Mutating a minibinder against a medusavirus DUF2493 protein

Target, a DUF2493 domain-containing protein from Acanthamoeba castellanii medusavirus, or possibly one domain of it: MLSSWITKKAAPPVKVAIVGGREFADKARLYEVMDDLALKHKIALVVSGGATGADTFGAEWAKDRGIATRIFIAEWKKYGRKAGIIRNGQIVDAATMLVAFWDGKSPGTKNSIQRAEKKKIPVIIEHY

Starting binder, 63 residues: QRFNFSEEEERELRELFRAVIAGDDAAYDAFVALVARLGVDEQDAMDYFYDLYEEEEEREAAQ

A model of the two together, with the target as the first chain:
């Protein structure tokens, strides 16, 4: 399209879900990925499950950059075997983009990726 | 970092976790008490054993 403003719109801010393994330890790499993403998008919210690892680093990144966070906690006593799936769904449903730090094995991370793909939101997978 | 559960601690917590997700309130209380005694965050432990449970379920479904 050659017309400058005919089809252009200001991109709405994105809500980024950060998921990943608890053993993911490369905070600097997460910061690099997220800083690069922030150059390309206006990030209004970081959504995560509050777990150790990628979740924690993502929340720290958001705090350091003045970006709001929303944390969903699994309610194991209330929902039993469904608690993990419900929490994963809440995270992805609250997001317009997913960034996953995935070891290729974690089923919870795989579930979140699959749900984001079904929702047809952008998915960035950082394999480690 | 990763948890440093002994083999026996991990086995006990895995058994308790399976009872938790089946709706056993006494197992929930026992799980929480045990991880607290070990100095481990409840949600981190639940997530860890949930991942193990899902890995096993995926293996069984693939058979």
């Amino acid at each position: 399209m050659l017309s400058s403003w005919i089809t252009k719109k200001a991109a709405p801010p994105v809500k980024v879900a950060i998921v990943g393994g608890r053993e993911f330890a490369d905070k600097a790499r997460l910061y690099e990925v997220m800083d690069d993403l922030a150059l390309k998008h206006k990030i209004a919210l970081v959504v995560s499950g509050g777990a150790t690892g990628a979740d924690t680093f993502g929340a720290e990144w958001a705090k350091d950059r003045g970006i709001a966070t929303r944390i969903f906690i699994a309610e194991w006593k209330k929902y039993g075997r469904k608690a993990g799936i419900i929490r994963n769904g809440q995270i992805v449903d609250a997001a317009t983009m997913l960034v996953a730090f995935w070891d290729g094995k974690s089923p919870g991370t795989k579930n979140s990726i699959q749900r984001a793909e079904k929702k047809k939101i952008p998915v960035i997978i950082e394999h480690y | 970092q990763r948890f440093n559960f002994s083999e026996e601690e991990e086995r006990e917590l895995r058994e308790l976790f399976r009872a938790v997700i089946a709706g056993d309130d006494a197992a929930y209380d026992a799980f929480v008490a045990l991880v607290a005694r070990l100095g481990v965050d409840e949600q981190d432990a639940m997530d860890y054993f949930y991942d193990l449970y899902e890995e096993e379920e995926e293996r069984e479904a693939a058979q």

The site includes helical target residues Trp76, Lys77, Gly84, Ile85, Arg87 and Pro107 to Lys110, and loop residues such as Arg22, Thr52, Ile73 and Arg81. It mixes positive charges with nonpolar surfaces, and the binder meets it mainly with helix 3. All structures and binding changes here are computed predictions, not observations. Each step mutates the working design, the best binder so far, and is compared with it.

1. What does Met46Phe/Asp47Glu/Tyr50Trp/Asp51Glu, all in helix 3, do? Result: The set is predicted to improve binding and is kept. Phe46 and Trp50 offer larger nonpolar surfaces while preserving packing on the target's Trp76 and, for Trp50, Gly84. Glu47 retains the salt bridge to target Arg87. Glu51, however, gives up a bridge to target Arg22 and lies near the like-charged Glu23. Better aromatic packing may outweigh that cost, but no single mutation can be credited.

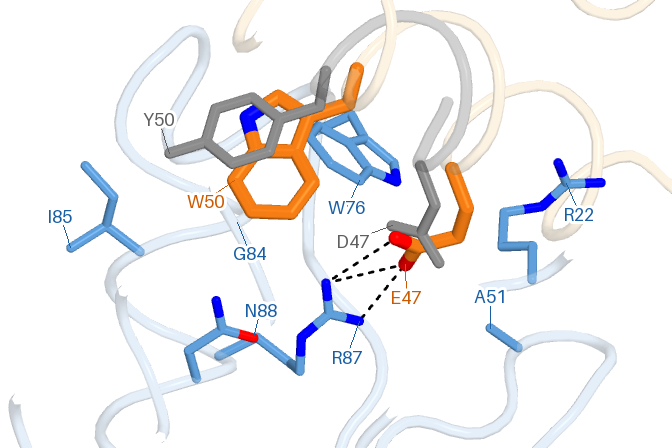
Tyr50Trp and Asp47Glu near target Trp76, Gly84 and Arg87, with old side chains in gray, new ones in orange and target residues in blue. These views use one predicted model apiece and draw its polar contacts as dashes; some don't hold up in repeat predictions, and the text doesn't count them.

2. How does Gln1Leu, at the binder's N-terminus, fare? Result: Predicted binding is about the same, and Gln1 stays. Glutamine has no steady contact, and leucine only grazes the target's Arg22 and Glu23, which offer a nonpolar side chain little.

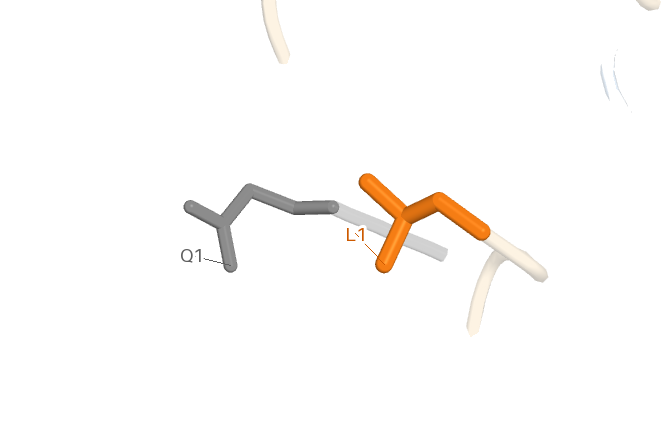
Gln1Leu, with the old binder laid onto the new pose and no target residue close enough to draw.

3. What follows from Gln43Leu in helix 3? Result: It is expected to hurt and is dropped. Leucine keeps glutamine's packing on the target's Ile73 and adds Gly50, so the contacts do not explain the loss. The polar amide, which hydrogen-bonds to target Ala74 and Trp76 in the starting design, may suit this spot better.

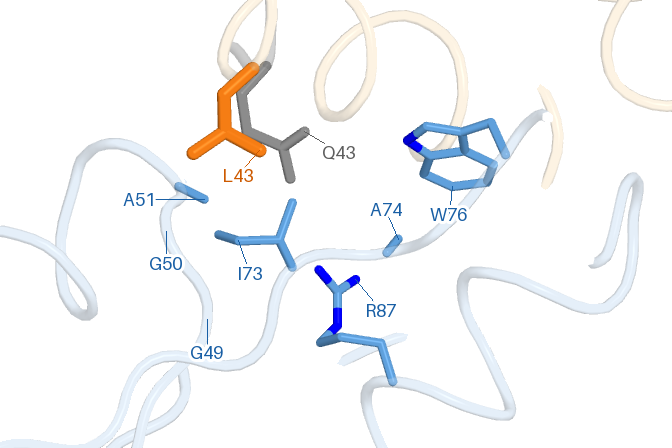
Gln43Leu beside target Gly50, Ile73, Ala74 and Trp76.

4. What is the effect of Glu55Gln, further along helix 3? Result: The model sees no real change, so Glu55 remains. Glutamate rests on the target's Pro107, whereas glutamine makes no steady contact. Neither that packing nor the charge seems to matter much.

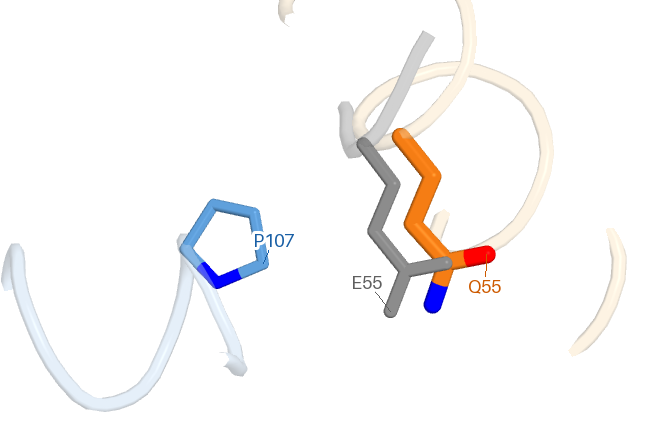
Glu55Gln with target Pro107.

5. What happens with Tyr28Glu in helix 2? Result: The binder is far less likely to bind, by the model, and the mutation is discarded. Tyr28 lies against the target's Lys77. Glutamate could in principle pair with lysine, but the variant has no reliable pose. The ring probably supplies packing, against the lysine's hydrocarbon stem or within the binder, that a charge cannot replace.

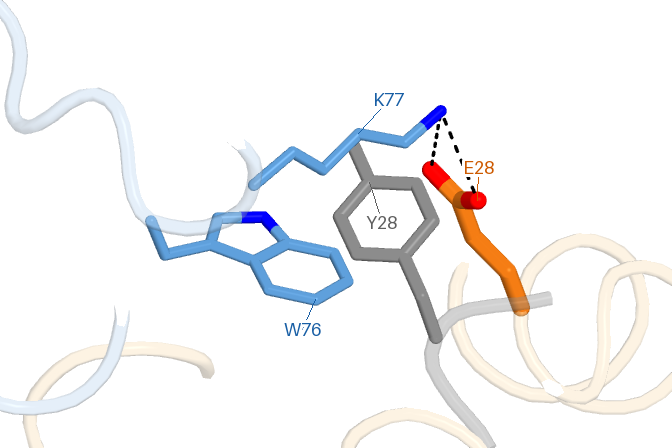
Tyr28Glu near target Trp76 and Lys77.

6. How does the helix 3 pair Asp44Asn/Tyr53Phe compare? Result: It brings a predicted gain and joins the working design. Asp44 packs on the target's Thr52 and hydrogen-bonds to its backbone, while Asn44 only brushes that area. Tyr53 hydrogen-bonds to target Arg81, which Phe53 merely skims. These lighter contacts do not account for the gain, and the two mutations' effects cannot be separated.

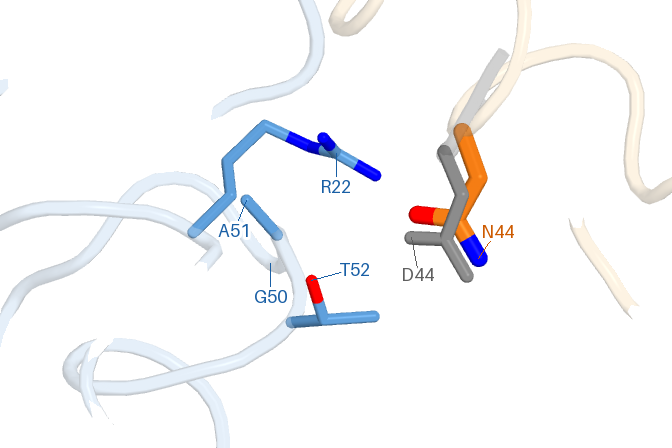
Asp44Asn beside target Arg22, Gly50, Ala51 and Thr52.

7. What comes of Ala22Asp in helix 1? Result: Binding is predicted to hold steady, and Ala22 stays. Alanine has no lasting contact, while aspartate forms a salt bridge with the target's Arg81. An exposed ion pair often gains little, since both partners must give up contact with water.

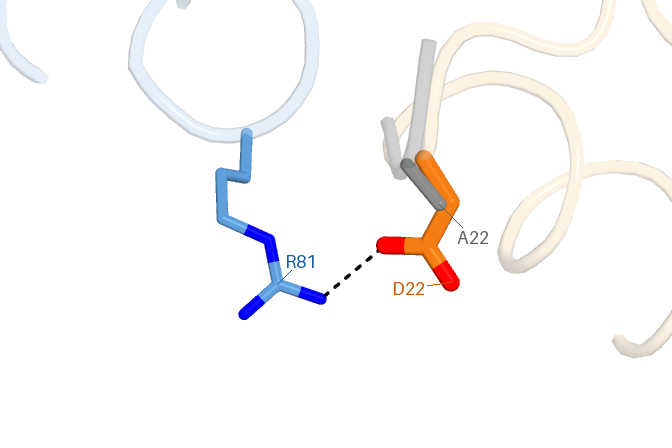
Ala22Asp with target Arg81.

8. What does Arg2Tyr do in the N-terminal loop? Result: It makes little predicted difference and is not kept. Arg2 has no steady partner here. Tyrosine packs on the target's Thr52, but neighboring Phe3 leaves target Arg22, so the loop may simply trade one contact for another.

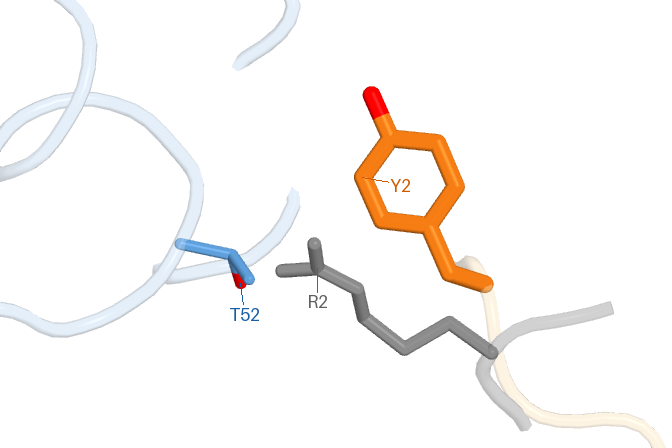
Arg2Tyr near target Thr52, with the old binder laid onto the new pose.

9. How does Ile21Ala in helix 1 fare? Result: It is predicted to boost binding and is carried forward. Alanine loses isoleucine's contact with the target's Gly80 but still packs on Arg81 and keeps the backbone-to-backbone hydrogen bond with it. Elsewhere, binder Tyr28 reaches target Trp76 and binder Glu57 pairs with Arg81. The smaller side chain may let the helices settle more closely.

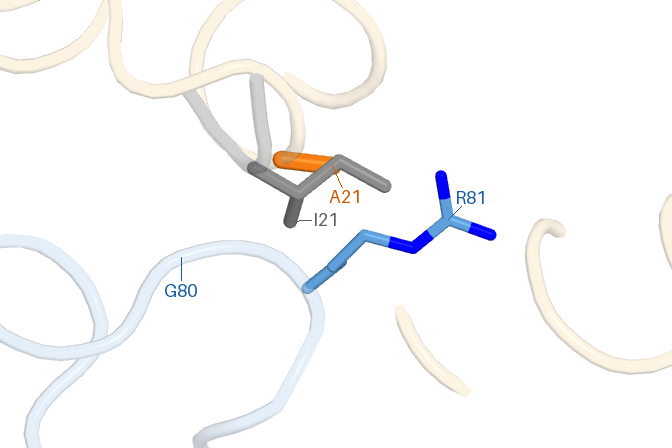
Ile21Ala beside target Gly80 and Arg81.

10. What is the effect of Asp29Glu in helix 2? Result: Expected binding is essentially unchanged, so Asp29 remains. The longer glutamate turns a glancing contact with the target's Lys77 into a salt bridge, but binder Asp25 stops packing on that lysine. The two changes may cancel.

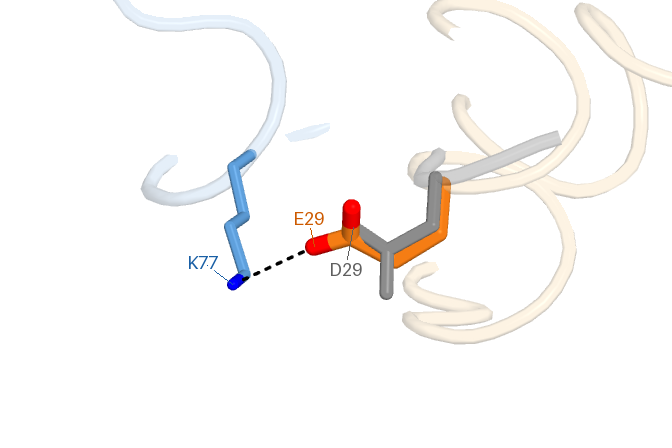
Asp29Glu with target Lys77.

11. What follows from Phe3Tyr in the N-terminal loop? Result: The model predicts neither gain nor loss, and Phe3 stays. Phenylalanine has no steady contact at this stage, whereas tyrosine packs on the target's Arg22 and hydrogen-bonds to it. Salt bridges also appear at target Lys77 and Lys110, yet these probably exposed contacts seem to add little.

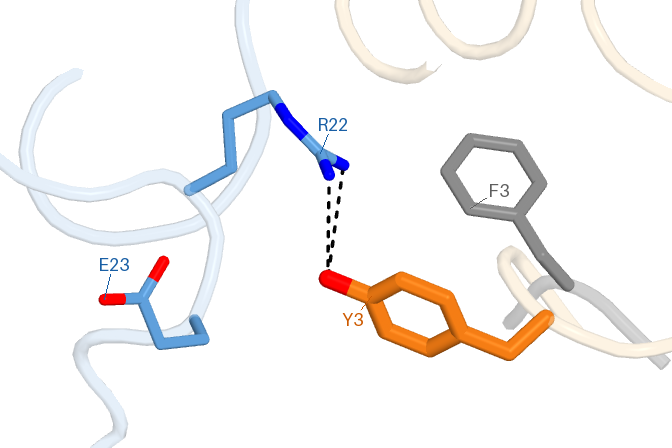
Phe3Tyr near target Arg22 and Glu23.

12. What happens with Gln1Tyr/Phe17Leu/Phe53Asn/Glu55Phe, spanning the N-terminus and helices 1 and 3? Result: The set is predicted to impair binding severely and is rejected. Beforehand, Gln1 grazes the target's Thr52, while Phe17, Phe53 and Glu55 pack on its Trp76, Arg81 and Pro107, respectively. Afterward the model cannot place the binder with confidence. Removing two aromatic rings may disturb the interface or the fold, but no one mutation can be blamed.

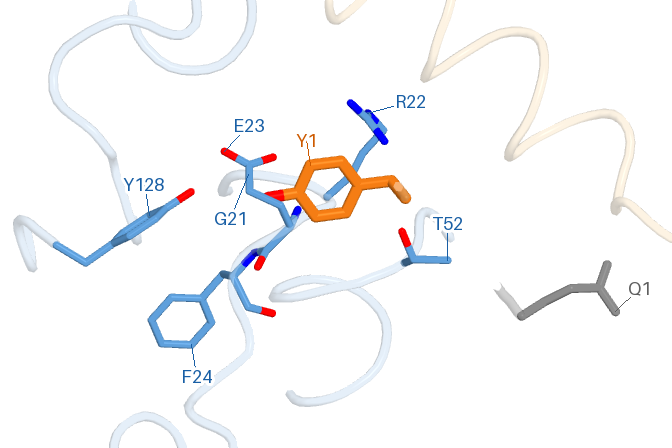
Gln1Tyr near target Arg22, Glu23 and Thr52, with the variant laid onto the earlier design's pose.

13. How does Glu51Arg in helix 3 compare? Result: It gives a predicted loss, so Glu51 remains. Glutamate now bridges to the target's Arg22, although it sits near Glu23. Arginine instead pairs with target Glu23 and Asp103 and packs on Ser106. These attractive-looking contacts do not explain the result; a positive charge may be unwelcome so near Arg22.

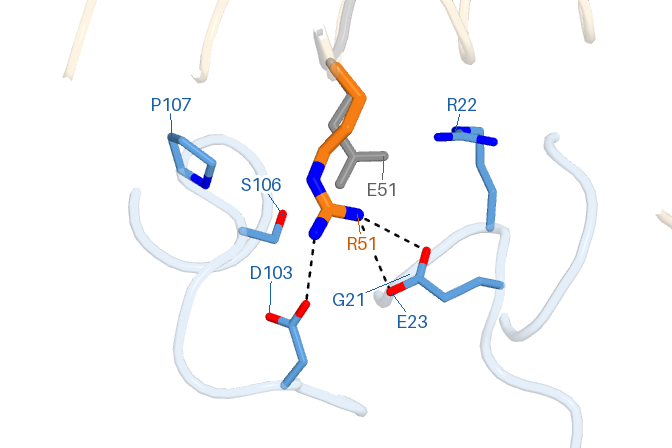
Glu51Arg among target Arg22, Glu23, Asp103 and Ser106.

14. What does Glu54Leu, a turn further along helix 3, do? Result: It is expected to help and enters the working design. Both side chains pack on the target's Pro107, but leucine is probably the better match for proline's nonpolar ring. Binder Glu51 also trades its bridge with target Arg22 for a hydrogen bond to the Gly108 backbone, and binder Glu58 pairs with target Lys110.

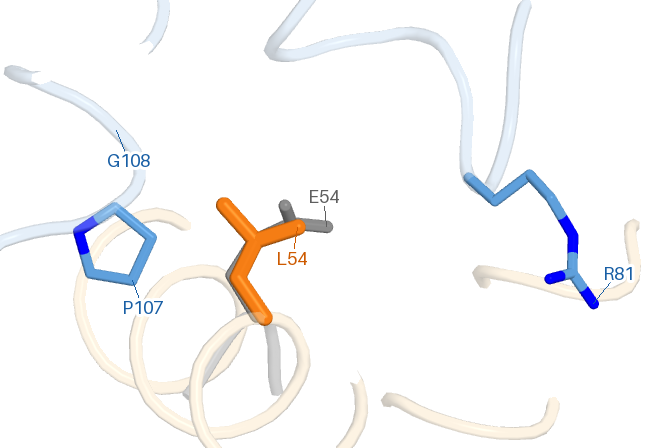
Glu54Leu beside target Pro107 and Gly108.

15. What comes of Val20Phe/Trp50Gln, in helices 1 and 3? Result: The pair is predicted to diminish binding sharply and is dropped. Phe20 keeps valine's contact with the target's Trp76 and adds Gly80. Gln50 still touches Trp76 and hydrogen-bonds to the Arg81 backbone, but loses tryptophan's packing on Gly84, Ile85 and Gly108. Uncovering that patch is a plausible cause. Bulky Phe20 may also contribute, since nearby binder residues 17, 21 and 25 lose contacts.

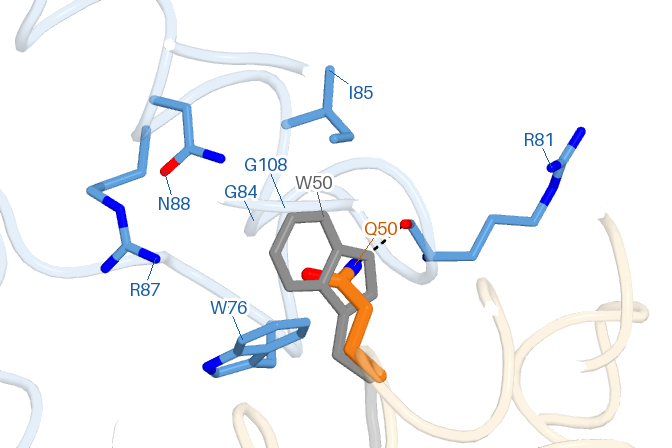
Trp50Gln among target Trp76, Arg81, Gly84, Ile85 and Gly108.

16. How does Glu55Ile in helix 3 fare? Result: The binder is about as likely to bind, by the model, and Glu55 stays. Isoleucine packs on the target's Pro107 just as glutamate does. Together with step 4, this suggests that position 55 is less sensitive than its neighbor 54.

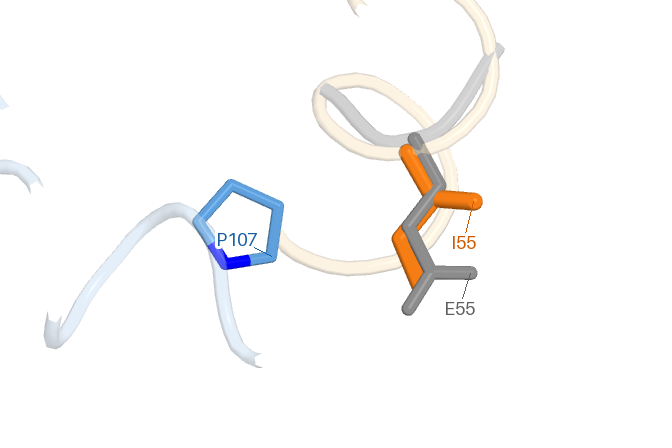
Glu55Ile with target Pro107.

17. What is the effect of Asp25Ser/Trp50Arg, in helices 2 and 3? Result: The predicted loss is large, and neither is kept. Asp25 packs on the target's Lys77 and Trp50 covers the patch around Gly84, but the variant yields no trustworthy pose. Arginine removes the broad ring and brings positive charge near target Arg81 and Arg87. That is a likely problem, though Asp25Ser may share responsibility.

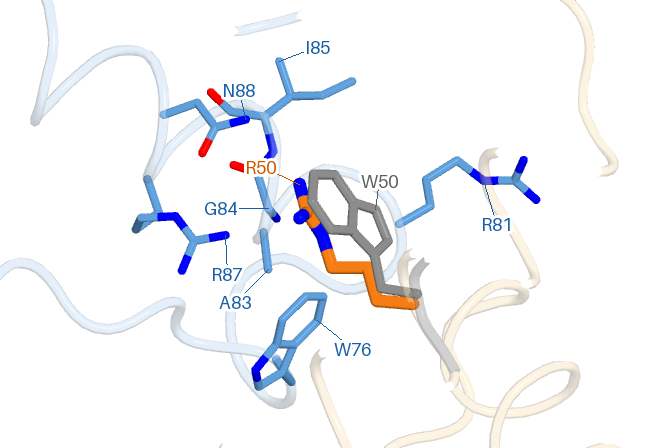
Trp50Arg near target Trp76, Arg81, Gly84 and Arg87, with the variant laid onto the earlier design's pose.

18. What follows from Phe17Asn in helix 1? Result: The binder is more likely to bind, by the model, and the mutation is kept. Phenylalanine packs on the target's Trp76, whereas asparagine hydrogen-bonds to Arg81. Binder Trp50 gains a hydrogen bond to the Arg81 backbone while Ala21 loses its own, and binder Val20 and Tyr28 leave Trp76. The new arrangement around Arg81 apparently outweighs the lost packing. Phe17 is thus dispensable, although Leu17, tried in step 12, could not make this side-chain bond.

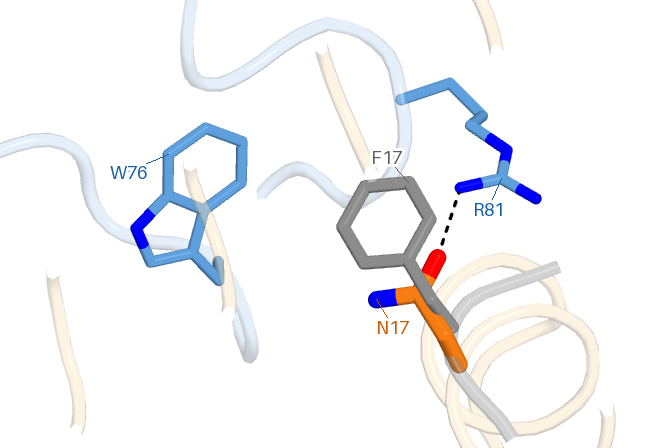
Phe17Asn with target Trp76 and Arg81.

The best design overall carries Phe17Asn/Ile21Ala/Asp44Asn/Met46Phe/Asp47Glu/Tyr50Trp/Asp51Glu/Tyr53Phe/Glu54Leu. It is far more likely to bind than the start, by the model, and its interface is predicted with confidence.

Final binder: QRFNFSEEEERELRELNRAVAAGDDAAYDAFVALVARLGVDEQNAFEYFWELFLEEEEREAAQ

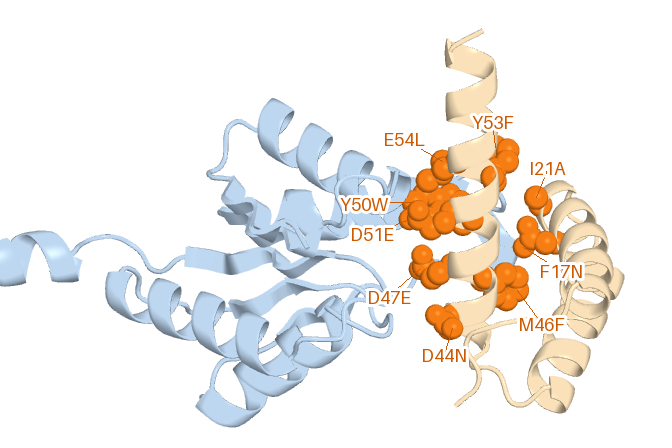
The whole final complex, with the target in pale blue, the binder in pale orange and the side chains that differ from the start as orange spheres.

The predictions favor a binder whose helix 3 covers the target's nonpolar surfaces. That means a large aromatic at position 50 over Trp76, Gly84, Ile85 and Gly108, supported by Phe46 on Trp76 and Phe53 on Arg81, although these three positions are never changed alone. Leucine is favored at 54, against target Pro107. On the other helices, the predictions favor tyrosine at 28 against target Lys77, and a small residue at 21 and a hydrogen-bonding amide at 17 against target Arg81.

Polar side chains complete the modelled interface: Gln43 hydrogen-bonds to target Trp76, Glu47 pairs with target Arg87, and Glu51 hydrogen-bonds to target Ser106 and the Gly108 backbone. The predictions argue against glutamate at 28, leucine at 43, arginine at 51 and, less conclusively, polar replacements for Trp50. They show little return from extra salt bridges at 22 or 29, or from the single mutations tried at 55 and in the N-terminal loop.